# Single edits to a nanobody modelled against a peptidylprolyl isomerase

The starting design was a 124-residue nanobody (VHH), modelled with its CDR3 loop seated among the aromatic side chains of its target, a peptidylprolyl isomerase from a jawed vertebrate. Nothing was measured experimentally; all structures and binding outcomes are computational predictions.

Target sequence: HLLLLFWISGSTFPKKGQTCVVHYVGSLTDGRKFDSSRDRGKPFKFKIGKQEVIRGWDEGVAQMSVGQRAKLTCTPDFAYGSKGHPGIIPPNATLIFDVELIGLE

Starting design: QVQLVETGGGLVQPGGSLRLSCTASGFTFRYYAMNWVRQAPGKGLEWLSGITAISGITSYADSVKGRFTISRDNAKNTLYLQMNSLQPDDTAVYFCARVDNVVFPDGGLSMAYWGQGTQVTVSS

Modelled complex:
């Protein structure tokens, strides 16, 4: 289950294999932030559709246009499942990402 | 340069305690989550404990819950692991690791920067 909420729409969308440049803030459903590229001041880059990121990102960011900011709600099957992420994401956690697609390379 | 340096290992008898330190430099420590990981002789890597960057929320592997306590002092750029009730099975090299980009499907890929490790030996 993947839920996207968009703030601004545009017309340029990522194609499979393109490098997406994003800023993001990740939180648990109780509001606890677990990660933030914005705090670090350094955008994150990944190739869309190549399983370099969790499924919720591959599917969710593909639906964003350049310049768009969206909330991605990723249920465990779109995130880290029953295993979680060592020390950070508990098993069976739903994750909420505030993602901004800054550009494509 | 990102650097992580573990100290505080040593030889201890069963039931004893040690406190490990990990001193960080070359990055803004408070903005990164941190993990403790160990590797016993002839074994793979085992995640032990983690602490988040923003709130300092802690988590533990079942094998160490109640015995180990992770903490951080952001003013000193230092991560700690207090280890109590040590047993021979806790003998390992202990590493601290910086956690980046909690979006990779394999959590091991989020731990690109590691210290050199400190040896903990629990034996009578």

Residues are numbered sequentially along each chain, not by an antibody scheme. In CDR3, Val103 lay against target Tyr24, Phe44, Val53, Trp57 and Phe97, and its backbone hydrogen-bonded to target Ile54 and Tyr80. Binder Val102 occupied an adjoining patch formed by target Phe34, Asp35, His85, Ile88 and Ile89. Around this core, binder Tyr31 and Tyr32 met target Arg40, while binder Ala33, Asn35, Trp47, Ser59 and Ser110 lined the target's His85–Ile88 loop.

## 1. Phe104Asn

For binding to the target, Phe104Asn was predicted to be harmful. This CDR3 residue kept its backbone hydrogen bond to target Tyr80 but no longer touched target Phe44, and binder Asn35 and Asn101 lost hydrogen bonds. A small amide probably could not replace the contact between aromatic rings. The starting design remained the current lead.

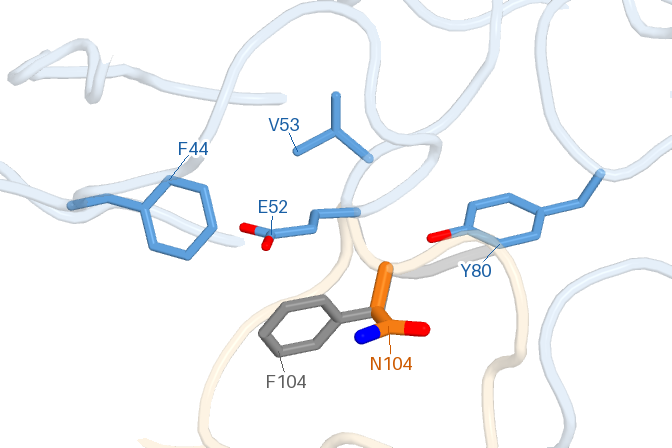
Phe104Asn is shown with the old side chain in gray, the new one in orange, and target Phe44, Glu52, Val53 and Tyr80 in blue. Dashes in these pictures mark polar contacts in a single prediction; the description keeps to bonds found in a majority of the models.

## 2. Ile54Val

Given Ile54Val in the binder's CDR2, the model expected essentially unaltered binding. Isoleucine only grazed target Lys33 and Asp39, and the shorter valine made no lasting contact, so there was apparently little to lose. The edit was not kept.

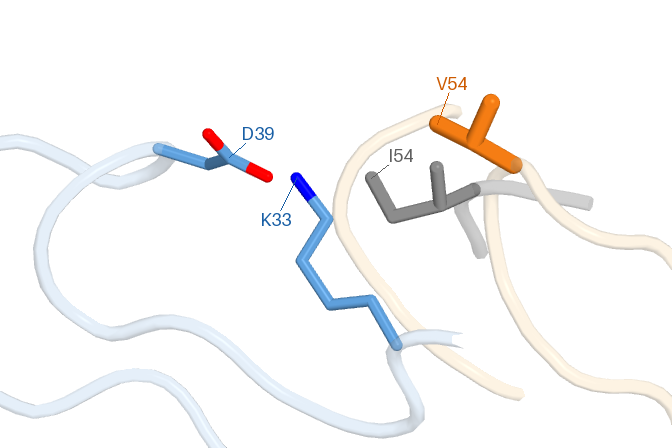
Binder Ile54Val is shown with target Lys33 and Asp39.

## 3. Gly107Pro

Gly107Pro was predicted to come out ahead of the current lead. Glycine at this CDR3 position had only brushed target His85 and Pro86, whereas proline rested against both. Binder Val102 also reached target Tyr80, although binder Asn101 lost its hydrogen bond to target Arg40. The ring plausibly added nonpolar contact while stiffening the loop. The edit was carried forward.

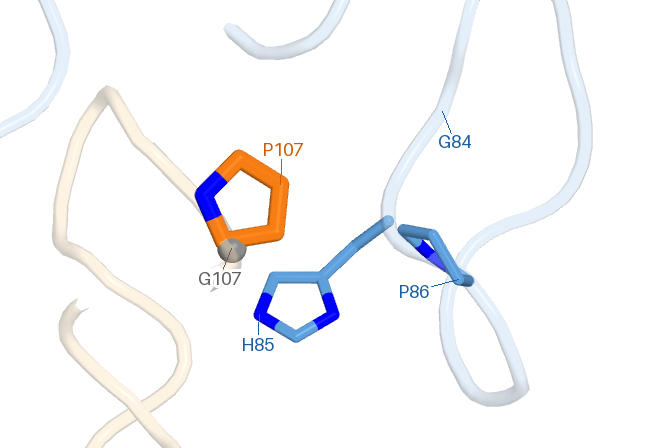
Gly107Pro is shown with target Gly84, His85 and Pro86.

## 4. Phe104Ser

Computed binding after Phe104Ser was weaker. Like asparagine, serine preserved the backbone bond to target Tyr80 but gave up target Phe44, and binder Asn101 again lost its bond to target Tyr24. New contacts from binder Thr52 and Ser59 evidently did not compensate. Both results suggested a need for nonpolar bulk here, and Phe104 stayed.

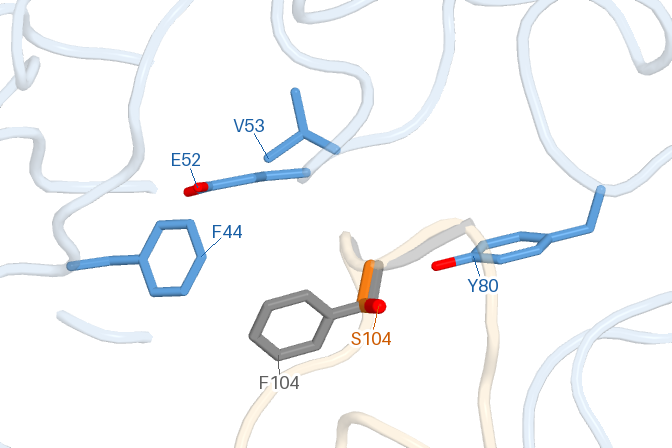
Phe104Ser is shown with target Phe44, Glu52, Val53 and Tyr80.

## 5. Pro105Arg

Pro105Arg improved predicted binding. Proline at this CDR3 position had lain against target Glu52 and Val53. Arginine touched target Gln51 and Val53, hydrogen-bonded to the latter's backbone and formed a salt bridge with target Asp58. Its main chain, which has the amide hydrogen that proline lacks, also bonded to that of target Glu52. Either side chain or backbone could have supplied the gain, which came despite binder Asn101 releasing target Tyr24. Arg105 entered the current lead.

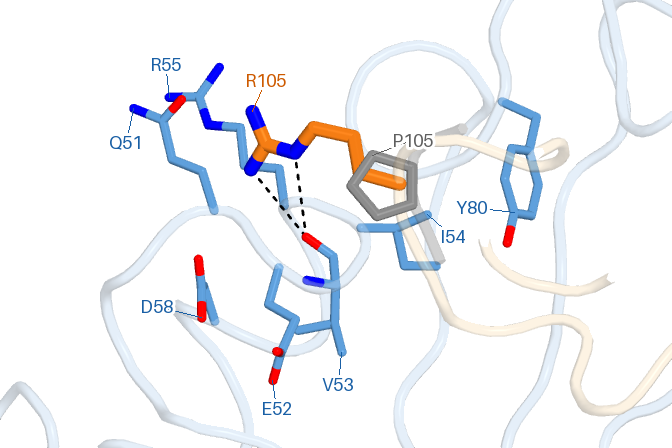
Pro105Arg is shown with target Gln51, Glu52, Val53 and Asp58.

## 6. Arg105Met

Arg105Met was expected to make the binder less potent than the current lead. Methionine kept the backbone bond and lay along target Glu52, Val53 and Ile54, but lost the salt bridge and the hydrogen bond to target Val53. Binder Val102 also parted from target His85 and Ile89, and binder Val103 from target Tyr24, so methionine may have unsettled the core. Arginine was retained.

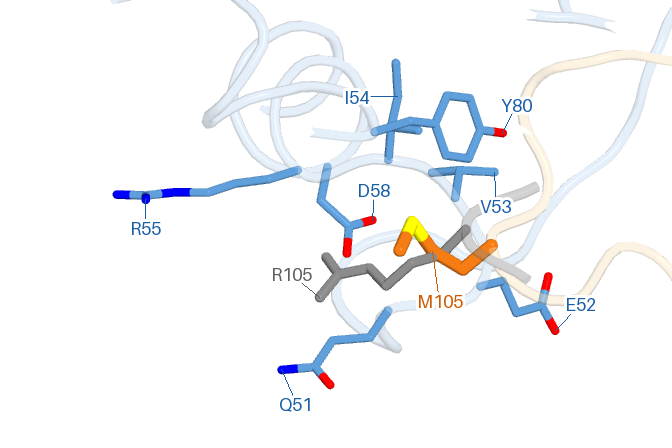
Arg105Met is shown with target Glu52, Val53, Ile54 and Asp58.

## 7. Val102Arg

Val102Arg was detrimental to modelled binding. Arginine added a hydrogen bond to the backbone of target Phe34 but forfeited valine's packing against target Tyr80, Ile88 and Ile89. A long, charged side chain probably suited this largely nonpolar patch poorly, and the edit was dropped.

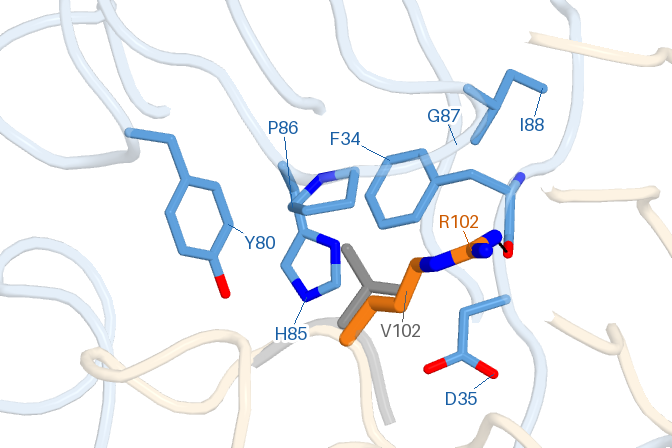
Val102Arg is shown with target Phe34, Asp35, Tyr80, His85 and Ile88.

## 8. Asn101Val

With Asn101Val, the model expected diminished binding. Both residues touched target Phe44 from CDR3, and asparagine's original hydrogen bonds were already absent from the current lead, so the contacts did not explain the decline. Asn101 stayed.

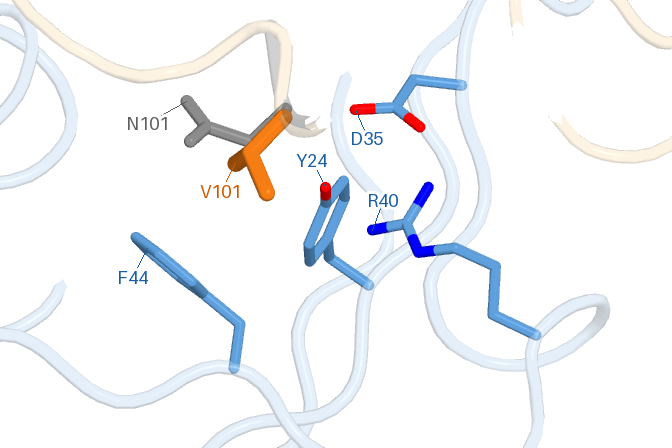
Asn101Val is shown with target Tyr24, Asp35, Arg40 and Phe44.

## 9. Tyr31Phe

Tyr31Phe came out about level with the current lead in the predictions. Either ring at this CDR1 position rested on target Asp39 and Arg40, suggesting that the hydroxyl contributed little. Tyrosine was kept.

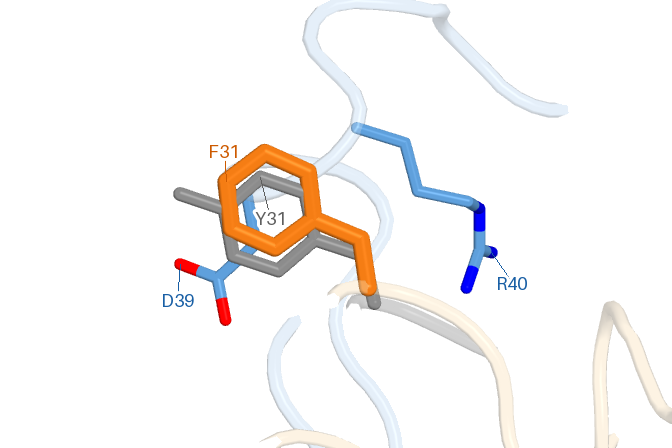
Tyr31Phe is shown with target Asp39 and Arg40.

## 10. Ile54Pro

Predicted binding after Ile54Pro was about the same. Binder Ile54 by now leaned on target Lys33, while proline found no stable partner. As with valine, this edge contact appeared dispensable. The current lead was unchanged.

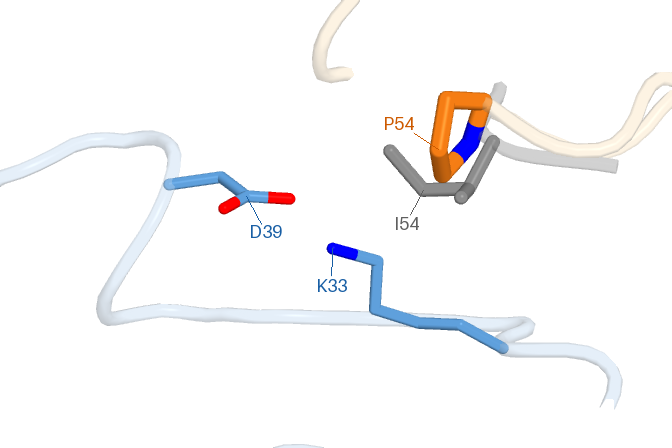
Binder Ile54Pro is shown with target Lys33 and Asp39.

## 11. Arg105Lys

Arg105Lys did not appreciably move computed binding. Lysine kept the backbone bond to target Glu52 and hydrogen-bonded to target Gln51, while binder Asn101 regained target Tyr24. The salt bridge to target Asp58 disappeared, implying that it was either unnecessary or offset by these bonds. Arginine remained.

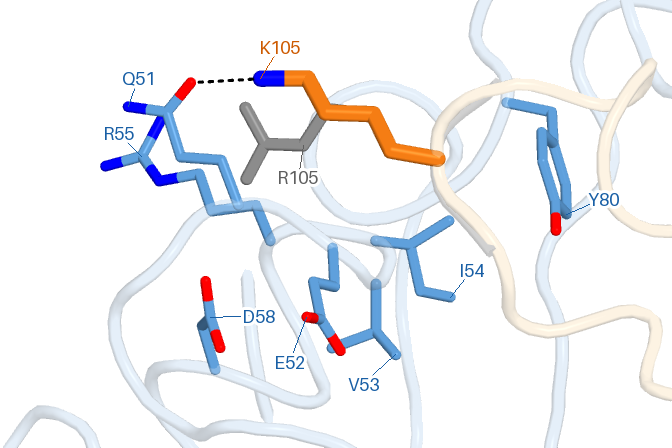
Arg105Lys is shown with target Gln51, Glu52, Val53 and Asp58.

## 12. Val102Pro

Val102Pro was expected to leave the binder about as potent as the current lead. Proline still met target Phe34, Asp35, His85 and Ile88, though not Ile89, and its backbone bonded to target Tyr80 instead of Asp35. A compact nonpolar ring seemed an adequate substitute for valine, but it was not adopted.

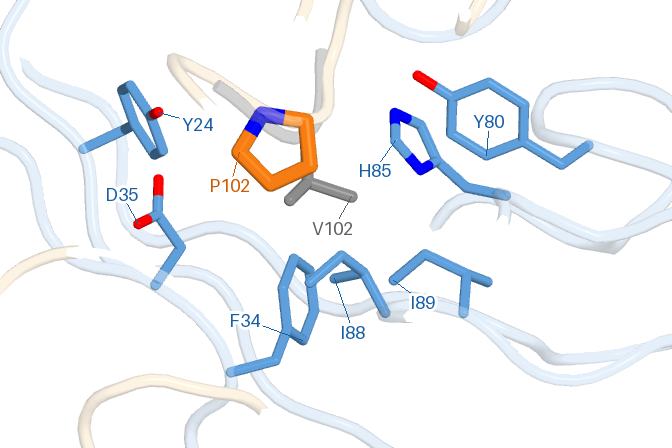
Val102Pro is shown with target Phe34, Asp35, Tyr80, His85 and Ile88.

## 13. Ile51Val

For predicted binding, Ile51Val was inconsequential. Both side chains at this CDR2 position scarcely reached target Gly87 and Ile88, which probably explains why removing a methyl group mattered little. Isoleucine stayed.

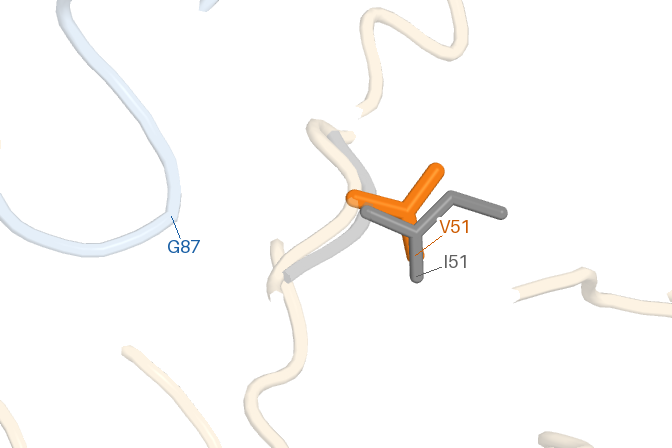
Ile51Val is shown with target Gly87.

## 14. Asn35Leu

Given Asn35Leu, the model expected improved binding. This CDR1 position traded a hydrogen bond to the backbone of target Pro86 for packing against target Gly87 and Ile88, and binder Asn101 recovered its bond to target Tyr24. That nonpolar stretch of target loop may be better matched by leucine than by an amide. The edit joined the current lead.

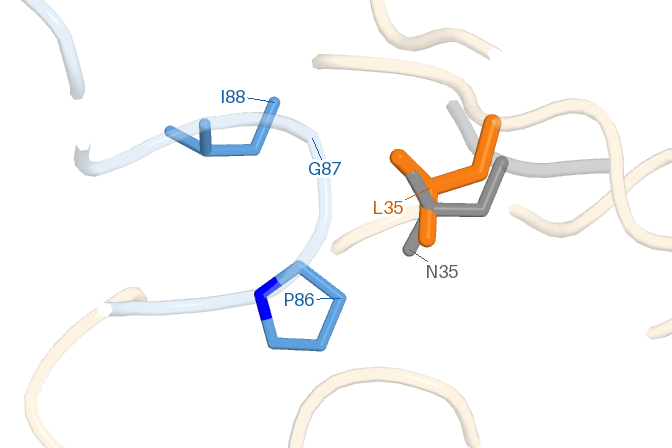
Asn35Leu is shown with target Pro86, Gly87 and Ile88.

## 15. Val99Ile

Val99Ile was predicted to finish roughly level with the current lead. The larger CDR3 side chain kept target Ile88 and reached target His85. However, binder Leu35 lost its packing and binder Ser110 its hydrogen bond on the same target loop, so gains and losses may have cancelled. Valine was retained.

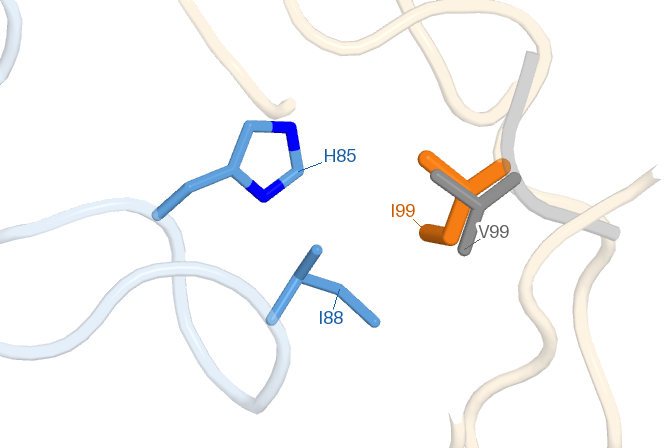
Val99Ile is shown with target His85 and Ile88.

## 16. Val102Ser

Modelled binding after Val102Ser was weaker. Serine added hydrogen bonds to target Asp35 and Tyr80 but lost contact with target His85, Ile88 and Ile89. Together with the arginine and proline results, this suggested that nonpolar packing mattered more here than extra hydrogen bonds. The edit was discarded.

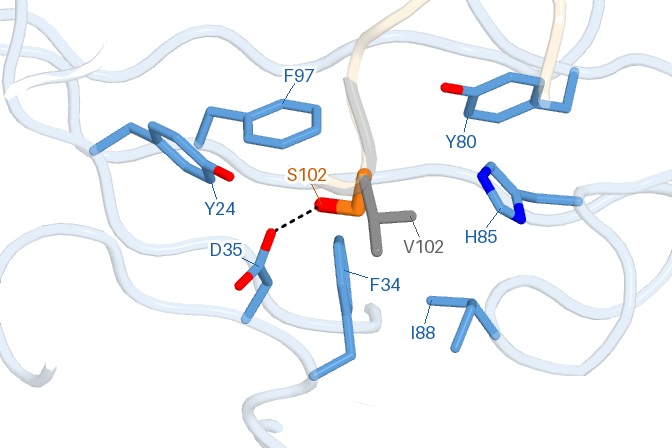
Val102Ser is shown with target Phe34, Asp35, Tyr80, His85 and Ile88.

## 17. Arg105Ala

Arg105Ala left predicted binding largely unmoved. Arginine no longer bridged to target Asp58 in the current lead, and alanine preserved both the backbone bond to target Glu52 and contact with target Val53. The earlier gain over proline may therefore have come mainly from the backbone, although methionine had fared worse even with that bond. Arginine was kept.

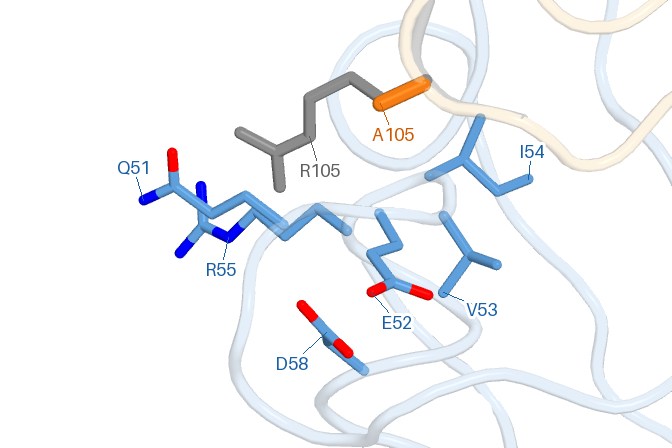
Arg105Ala is shown with target Gln51, Glu52, Val53 and Asp58.

## 18. Pro107Ser

Pro107Ser was predicted to render the binder far less potent than the current lead. Proline had nestled against target Tyr80, His85 and Pro86, whereas serine held no persistent contact. Binder Ala33, Val102 and Val103 also lost packing on target Ile88, His85 and Tyr24, respectively, suggesting that proline helped seat the wider interface. Pro107 stayed.

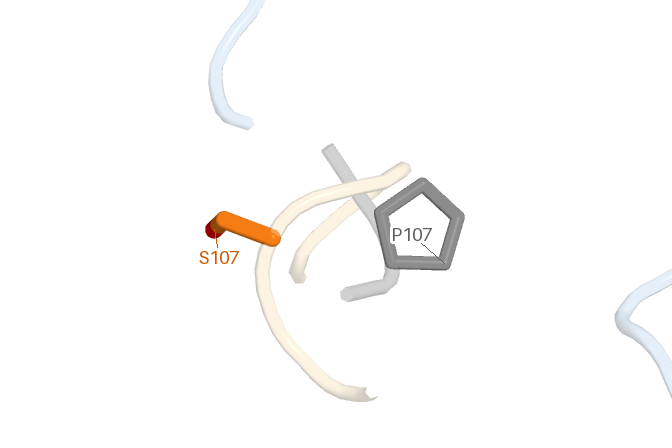
Pro107Ser is shown with the old binder laid onto the new pose and no target residue near enough to draw.

## The final design and what the target favors

The best design combined Gly107Pro, Pro105Arg and Asn35Leu. It was predicted to bind far better than the starting design, and its interface was modelled with confidence.

Final design: QVQLVETGGGLVQPGGSLRLSCTASGFTFRYYAMLWVRQAPGKGLEWLSGITAISGITSYADSVKGRFTISRDNAKNTLYLQMNSLQPDDTAVYFCARVDNVVFRDPGLSMAYWGQGTQVTVSS

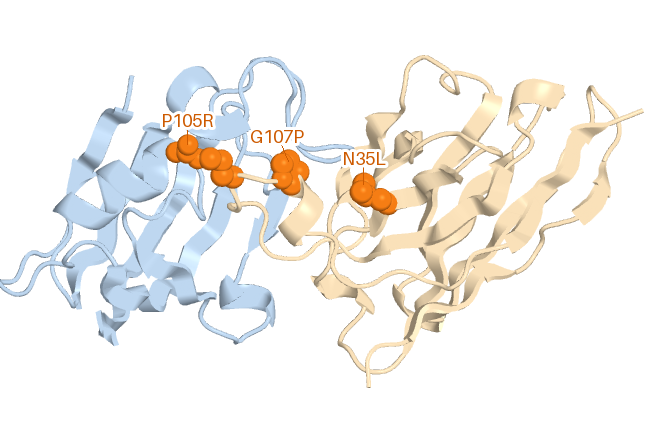
The final complex is shown with the target in pale blue, the binder in pale orange, and binder Leu35, Arg105 and Pro107 as orange spheres.

The predictions favored a CDR3 that combined nonpolar packing with backbone hydrogen bonds. Binder Val103 occupied the aromatic core, although it was never varied. Beside it, they favored a compact nonpolar residue at 102 (valine or proline), phenylalanine at 104 against target Phe44, and asparagine over valine at 101. Position 105 appeared to need a backbone able to bond to target Glu52 more than a positive charge, with arginine, lysine and alanine performing comparably. Along the target's His85–Ile88 loop, proline at binder position 107 and leucine at 35 were preferred.

The edits tried at binder positions 31, 51, 54 and 99 made little difference. The predictions argued against small polar residues at 104, polar or charged residues at 102, methionine or proline at 105 and, above all, exchanging Pro107 for serine.